A tryptophan, the only one in our target, sits at the start of a strand, with a short helix nearby. The target is a bacterial endonuclease, and that strand and helix make up much of the site where we place an antibody Fv. All the structures and binding changes you will meet are predictions from a computer model, and none is a measurement.

Here is the target: MFYVYVLESTQFNKRYIGLSSTPNKRLAEHNQGKTKSTKAFRPWELVYQEVFQDRATARQREKYFKSGAGREYLNKILNDND

Here is the starting antibody: VH: EVQLVQSGAEVKKPGASVKVSCKASGYNIRKYYIYWVRQAPGQGLEWIGEIQAIINQTNFNEKFKSRATLTVDTSTSTAYLELSSLRSEDTAVYYCARGPGLTYWGQGTLVTVSS VL: DIQMTQSPSSLSASVGDRVTITCKASQNVDGVLAWFQQKPGKAPKGLIYSANVLQSGVPSRFSGSGSGTDFTLTISSLQPEDFATYYCQQSDELPYTFGQGTKVEIK

Predicted structure:
């Protein structure tokens, strides 16, 4: 299984989009400072994920979430978590 | 506000089945997974399994795989755990929780199995 | 399955005491370890994830440490509302597993 996961910094206005079969392990690695692009904005919280059976479909979804339209979609669904 | 509201307590005989519901509100249930945990009286917590509604994908603790069924009805925003061939050891409070982060939990459903 | 063993099973302490609860995994779970608090008749509440990251809204007297197989939850100054059972959980490998719990009683 492949996950497109979304992290938000608890202290900064930053979001990170990733693709992994093990999002829980990736979250822990980000919070341990093992990823250069995310270590400055720790700690991170896993706020959303979508699961896919194949990596190519997950990769397309990851690219979408990194686009302007994908950002707007994520803003809507994460603000609708009230 | 995100809420998970579970069905009421149930009393069952050994060999029966039970179906616990978990109604989600405040978000699109298709976008997240539902995590199921149980707790026998005076005991600790035990993970049963999870369901990803978008692709209807389930993962189970092998202990329950042959007897448990997880489903989501997106038209009613309701997740279900069905547990068959009940035994007295299945007496527990059953919880649903929304992933990721498991921040939102249902109130629990007591299922009592007695002869 | 990864077994999670907590110590102690129960403890009594006074308000203001420093309380330490340990959790040991039967194999390496890296930092993929969470802590939960559960009060009687209530659903569990998340306290800590990624071994040492405090959940939003959780008081700063709670802290977590450890990696690999050995983890610790610390309450730096015990308060009356901290009377509860505490569970660790690994979610590194399926099936996710919980420790057996540690009951904290206030003297």
């Amino acid at each position: 299984m492949f996950y497109v996961y979304v992290l938000e910094s608890t202290q900064f206005n930053k979001r990170y989009i990733g693709l992994s079969s093990t999002p829980n392990k990736r979250l822990a690695e980000h919070n341990q400072g093992k990823t250069k692009s995310t270590k400055a904005f720790r700690p991170w919280e896993l706020v959303y994920q979508e699961v896919f059976q194949d990596r190519a479909t997950a990769r397309q979804r990851e690219k979408y979430f990194k686009s302007g339209a994908g950002r707007e979609y994520l803003n809507k669904i994460l603000n609708d978590n009230d | 506000e995100v809420q998970l509201v579970q069905s009421g307590a149930e009393v069952k005989k050994p060999g029966a089945s039970v179906k616990v519901s978990c109604k989600a509100s405040g978000y699109n249930i298709r976008k997240y997974y539902i995590y199921w945990v149980r707790q026998a009286p005076g005991q600790g917590l035990e993970w049963i399994g999870e369901i990803q509604a978008i692709i209807n994908q389930t993962n189970f603790n092998e202990k329950f795989k042959s007897r448990a069924t997880l489903t989501v009805d997106t038209s009613t925003s309701t997740a279900y755990l069905e547990l068959s061939s009940l035994r007295s050891e299945d007496t527990a409070v059953y919880y649903c929780a929304r992933g990721p982060g498991l921040t939102y939990w249902g109130q629990g459903t007591l299922v009592t199995v007695s002869s | 399955d990864i077994q999670m063993t907590q110590s102690p099973s129960s403890l009594s302490a006074s308000v203001g005491d420093r309380v330490t609860i340990t959790c040991k995994a039967s194999q390496n779970v890296d930092g993929v370890l969470a802590w939960f608090q559960q009060k009687p008749g209530k659903a569990p509440k998340g306290l800590i994830y990624s071994a040492n990251v405090l959940q939003s809204g959780v008081p700063s007297r709670f802290s977590g440490s450890g990696s690999g197989t050995d983890f610790t939850l610390t309450i730096s100054s015990l308060q009356p509302e901290d009377f509860a059972t505490y569970y660790c959980q690994q979610s590194d490998e399926l099936p996710y597993t919980f420790g057996q719990g540690t009951k904290v009683e206030i003297k």

Numbering runs sequentially along each chain, with no antibody scheme applied. At the outset, light Tyr49 lies against that tryptophan, target Trp44, while the light-chain loops meet the helix around target Asn24, Lys25 and Asn31. The heavy chain follows the strand from target Leu46 to Val51.

We begin in CDR-L3 with light Ser91→Thr, and computed binding is about unchanged. The serine hydrogen-bonds to target Asn24 through its backbone. Threonine keeps that bond and adds one from its side chain, to no evident benefit. The starting design stands.

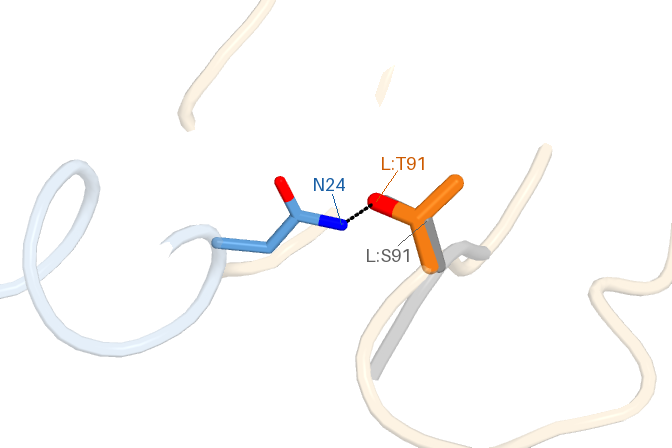
Light Ser91→Thr beside target Asn24, with the old side chain in gray, the new one in orange and target residues in blue. Here and below, any dashes link polar atoms that lie close in one sampled model; a bond that most other predictions lack is treated as absent in the text.

Light Val32→Ala, in CDR-L1, is predicted to weaken binding sharply. Valine rests against target Asn24 and Lys25. With alanine, the antibody can no longer be placed reliably, so we can only infer that the branched side chain helps seat the loop on the helix. We keep valine.

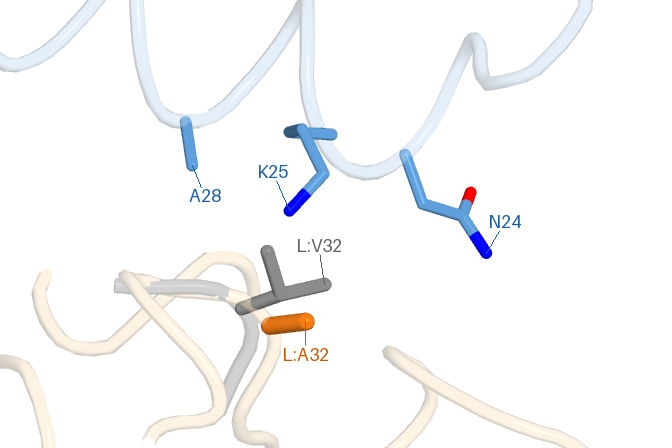
Light Val32→Ala, laid onto the earlier design's pose, with target Asn24, Lys25 and Ala28.

With heavy Tyr33→Met, computed binding goes up. Both side chains lie against target Gln49, and the differences appear around them. Heavy Arg30 now hydrogen-bonds to the backbone of target Ile77, heavy Lys31 meets target Val47, and heavy Tyr32 bonds to target Glu45, although heavy Pro100 leaves target Leu46. Perhaps the slimmer, flexible methionine lets CDR-H1 settle closer. This becomes the best design so far.

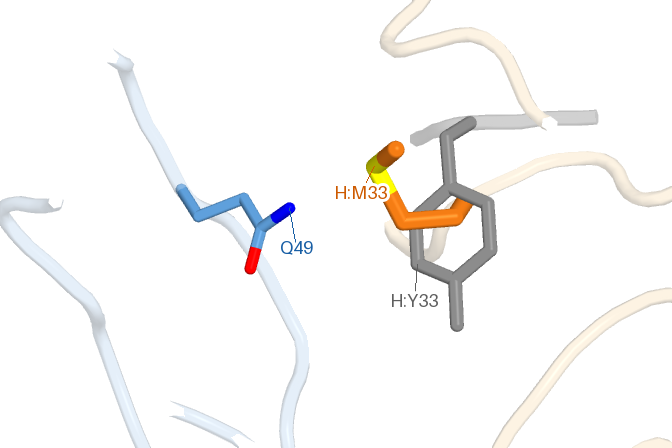
Heavy Tyr33→Met near target Gln49, with the old binder laid onto the new pose.

Building on it, light Val53→Trp in CDR-L2 is predicted to strengthen binding. Valine touches target Asn31 and Pro43. Tryptophan keeps those contacts, extends to target Arg42 and hydrogen-bonds to the Asn31 backbone. A broad ring with its own donor seems to suit this surface, even though heavy Gln57 and Asn59 lose contacts elsewhere. We carry the tryptophan forward.

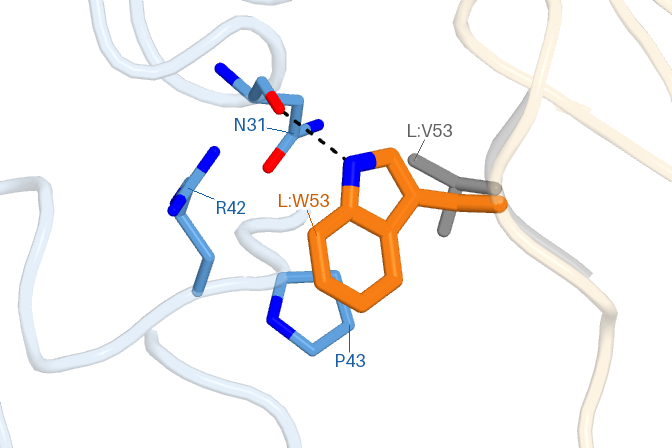
Light Val53→Trp with target Asn31, Arg42 and Pro43.

Now take heavy Pro100→Ser, in CDR-H3, where computed binding goes up. In the best design so far, the proline sits against target Glu45 and Leu46. Serine does too, and it adds a hydrogen bond to the Leu46 backbone. Proline has no hydrogen to donate, so serine plausibly satisfies a group that proline cannot. Heavy Gln52 also picks up target Gln49. Serine joins the methionine and tryptophan.

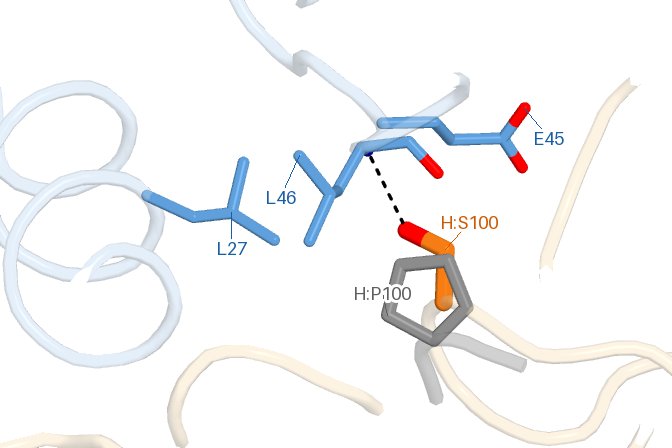
Heavy Pro100→Ser with target Leu27, Glu45 and Leu46.

Heavy Gln52→Phe, in CDR-H2, sends computed binding far down. Glutamine lies along target Tyr48 and Gln49 and hydrogen-bonds to the Gln49 backbone. Phenylalanine cannot make that bond and lies over target Leu46, Val47 and Tyr48 instead, while heavy Asn28 and Tyr32 lose hydrogen bonds of their own. Nonpolar contact appears to be a poor trade for polar pairing along this strand, and glutamine stays.

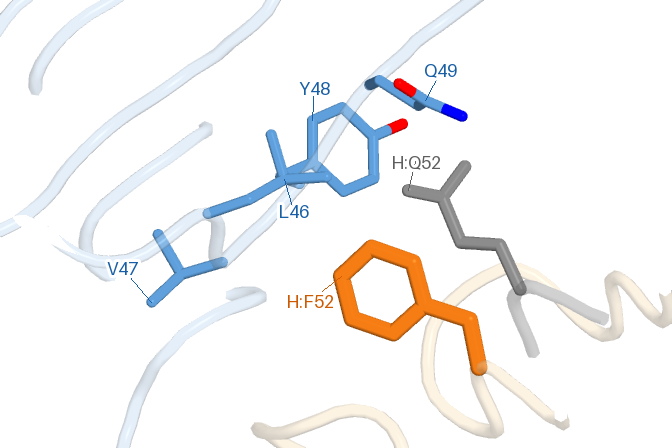
Heavy Gln52→Phe with target Leu46, Val47, Tyr48 and Gln49.

For heavy Tyr32→Leu, in CDR-H1, the prediction is weaker binding. Leucine preserves the contact with target Glu45 and Val47, and even the backbone pairing with Val47. What disappears is the tyrosine's hydrogen bond to Glu45, the likely cause of the drop. We retain tyrosine.

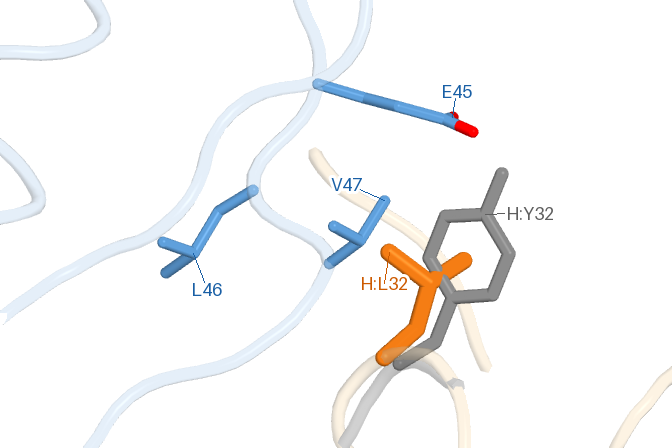
Heavy Tyr32→Leu with target Glu45, Leu46 and Val47.

Back in CDR-L2, light Ser50→Tyr is predicted to weaken binding greatly. Serine nestles against target Asn31 and hydrogen-bonds to it. Tyrosine lies on target Leu27 and Ala28 instead, and neighboring light Tyr49 loses its bond to the target Trp44 backbone. We set this design aside.

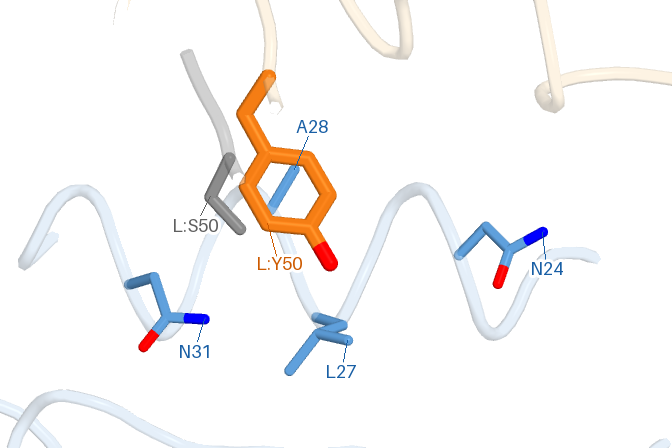
Light Ser50→Tyr with target Asn24, Leu27, Ala28 and Asn31.

At the same position, light Ser50→Lys makes computed binding go down steeply. Lysine also abandons target Asn31, touching Ala28, and light Asp30 loses its salt bridge to target Lys25. An aromatic and a charged replacement fare alike, which suggests that this spot needs a small side chain able to bond to Asn31. Serine remains.

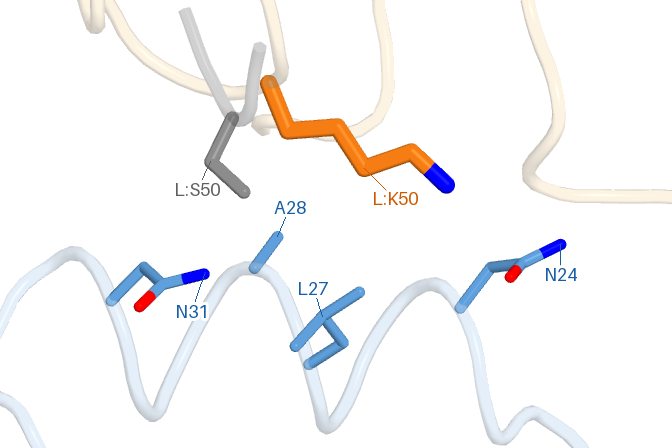
Light Ser50→Lys with target Asn24, Leu27, Ala28 and Asn31.

Next door in the framework, light Tyr49→Lys leaves computed binding roughly level. Lysine keeps the hydrogen bond to the target Trp44 backbone and exchanges the ring's contact with Trp44 for a salt bridge to target Glu45. Meanwhile, light Trp53 loses its hold on target Asn31. Gains and losses may simply cancel, so tyrosine stays.

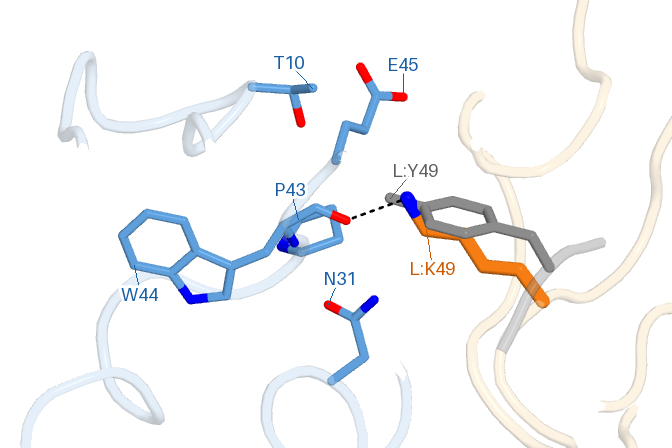
Light Tyr49→Lys with target Thr10, Asn31, Pro43, Trp44 and Glu45.

When we make light Tyr96→Asp, in CDR-L3, computed binding goes down. Tyrosine hydrogen-bonds to target Asn24, whereas aspartate has no lasting contact with the target. It is probably too short to span the gap, and we do not keep it.

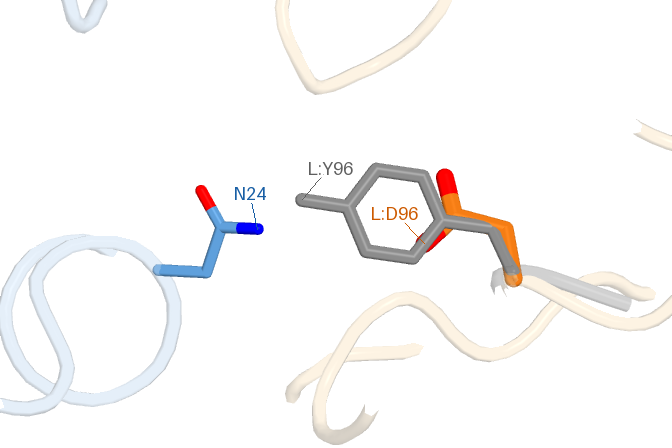
Light Tyr96→Asp near target Asn24.

Light Trp53→Arg is predicted to weaken binding. Arginine still touches target Asn31, but it gives up the backbone hydrogen bond and the contacts with target Arg42 and Pro43, and it brings a positive charge close to Arg42. Lost coverage and repulsion could both contribute. Tryptophan, which also outperforms valine here, is retained.

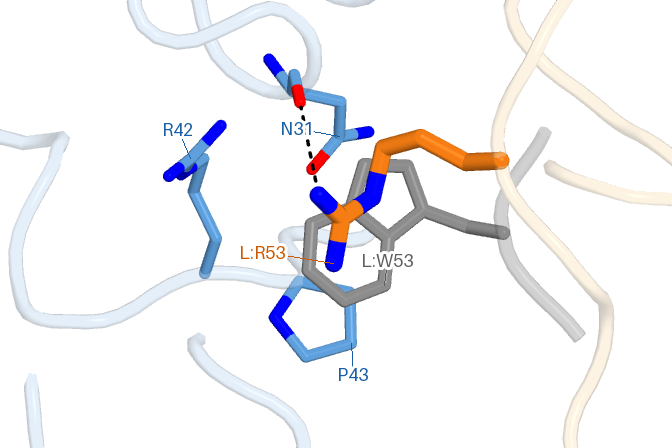
Light Trp53→Arg with target Asn31, Arg42 and Pro43.

Heavy Tyr27→Phe removes just a hydroxyl from CDR-H1, and computed binding goes down a long way. Tyrosine only grazes target Asp80, and phenylalanine has no consistent partner, so direct contacts do not explain the size of the drop. The effect may be indirect, since the backbone pairing of heavy Tyr32 with target Val47 is among the bonds lost elsewhere. We stay with tyrosine.

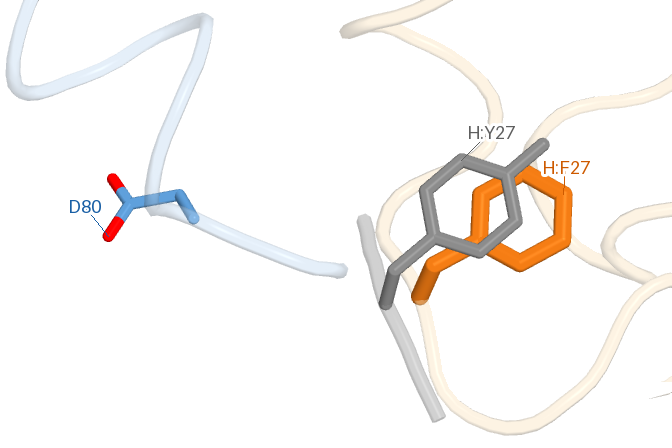
Heavy Tyr27→Phe near target Asp80.

Light Asp30→Glu, in CDR-L1, makes little difference to computed binding. Either acid forms a salt bridge with target Lys25, and either sits near the like charge of target Glu29. The longer side chain adds some contact with Lys25 but leaves that balance of charges intact. Aspartate stays.

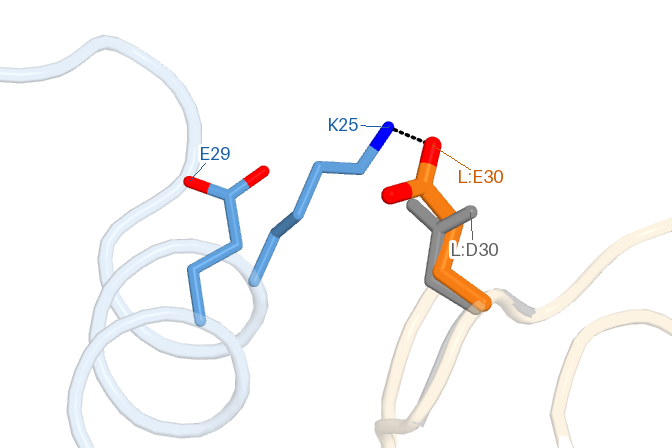
Light Asp30→Glu with target Lys25 and Glu29.

With light Asp92→Asn, in CDR-L3, computed binding holds about steady. Aspartate forms a salt bridge to target Lys25, which the neutral asparagine merely brushes. That bridge seems dispensable, perhaps because light Asp30 also pairs with the lysine. The best design so far is unchanged.

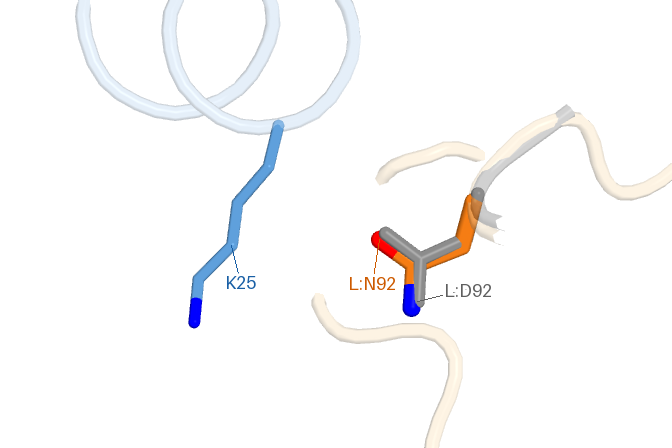
Light Asp92→Asn beside target Lys25.

Heavy Lys31→Ala, in CDR-H1, is predicted neither to strengthen nor to weaken binding appreciably. Alanine still touches target Leu78, but lacks the lysine's salt bridge to target Glu8 and its contact with Val47. Salt bridges open to water often contribute little, which may be the case here. Lysine is kept.

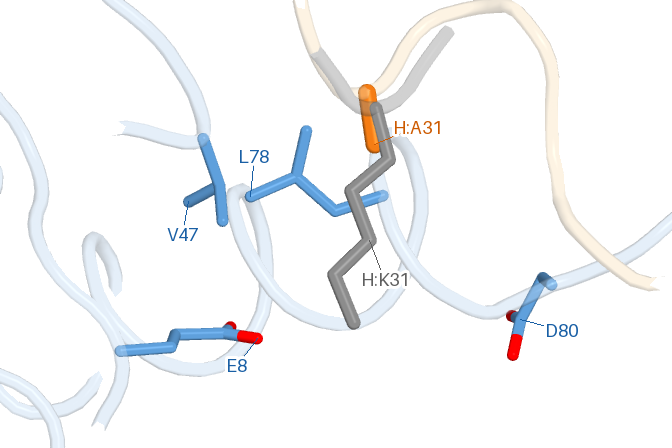
Heavy Lys31→Ala with target Glu8, Val47, Leu78 and Asp80.

The best design overall, then, carries heavy Tyr33→Met, light Val53→Trp and heavy Pro100→Ser. It is predicted to bind far more strongly than the starting antibody, and its interface is modelled with confidence.

Here is its sequence: VH: EVQLVQSGAEVKKPGASVKVSCKASGYNIRKYMIYWVRQAPGQGLEWIGEIQAIINQTNFNEKFKSRATLTVDTSTSTAYLELSSLRSEDTAVYYCARGSGLTYWGQGTLVTVSS VL: DIQMTQSPSSLSASVGDRVTITCKASQNVDGVLAWFQQKPGKAPKGLIYSANWLQSGVPSRFSGSGSGTDFTLTISSLQPEDFATYYCQQSDELPYTFGQGTKVEIK

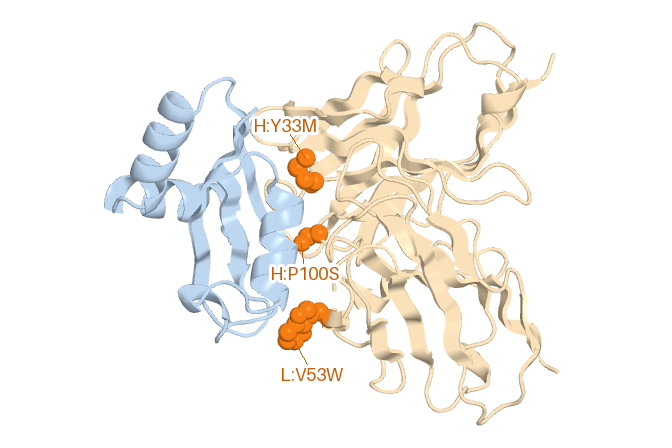
The whole final complex, with the target in pale blue, the antibody in pale orange and the side chains that differ from the start as orange spheres.

So what does this target want? Along its strand, the predictions favor hydrogen-bond partners: heavy Tyr32 for target Glu45 and the Val47 backbone, heavy Ser100 for the Leu46 backbone, and heavy Gln52 for the Gln49 backbone. Nearby, they favor methionine over tyrosine at heavy 33 and tyrosine over phenylalanine at heavy 27, probably through indirect effects.

Around the helix, they favor a close match of size and chemistry: branched light Val32 against target Asn24 and Lys25, light Tyr96 reaching to Asn24, small polar light Ser50 at Asn31, and broad light Trp53 across Asn31, Arg42 and Pro43. Light 30, 49, 91 and 92 and heavy 31 tolerate the mutations tried, and no single salt bridge emerges as essential. The predictions argue against shrinking light 32 or 96, enlarging light 50, placing a positive charge beside target Arg42, and replacing the strand's hydrogen-bond partners with purely nonpolar side chains.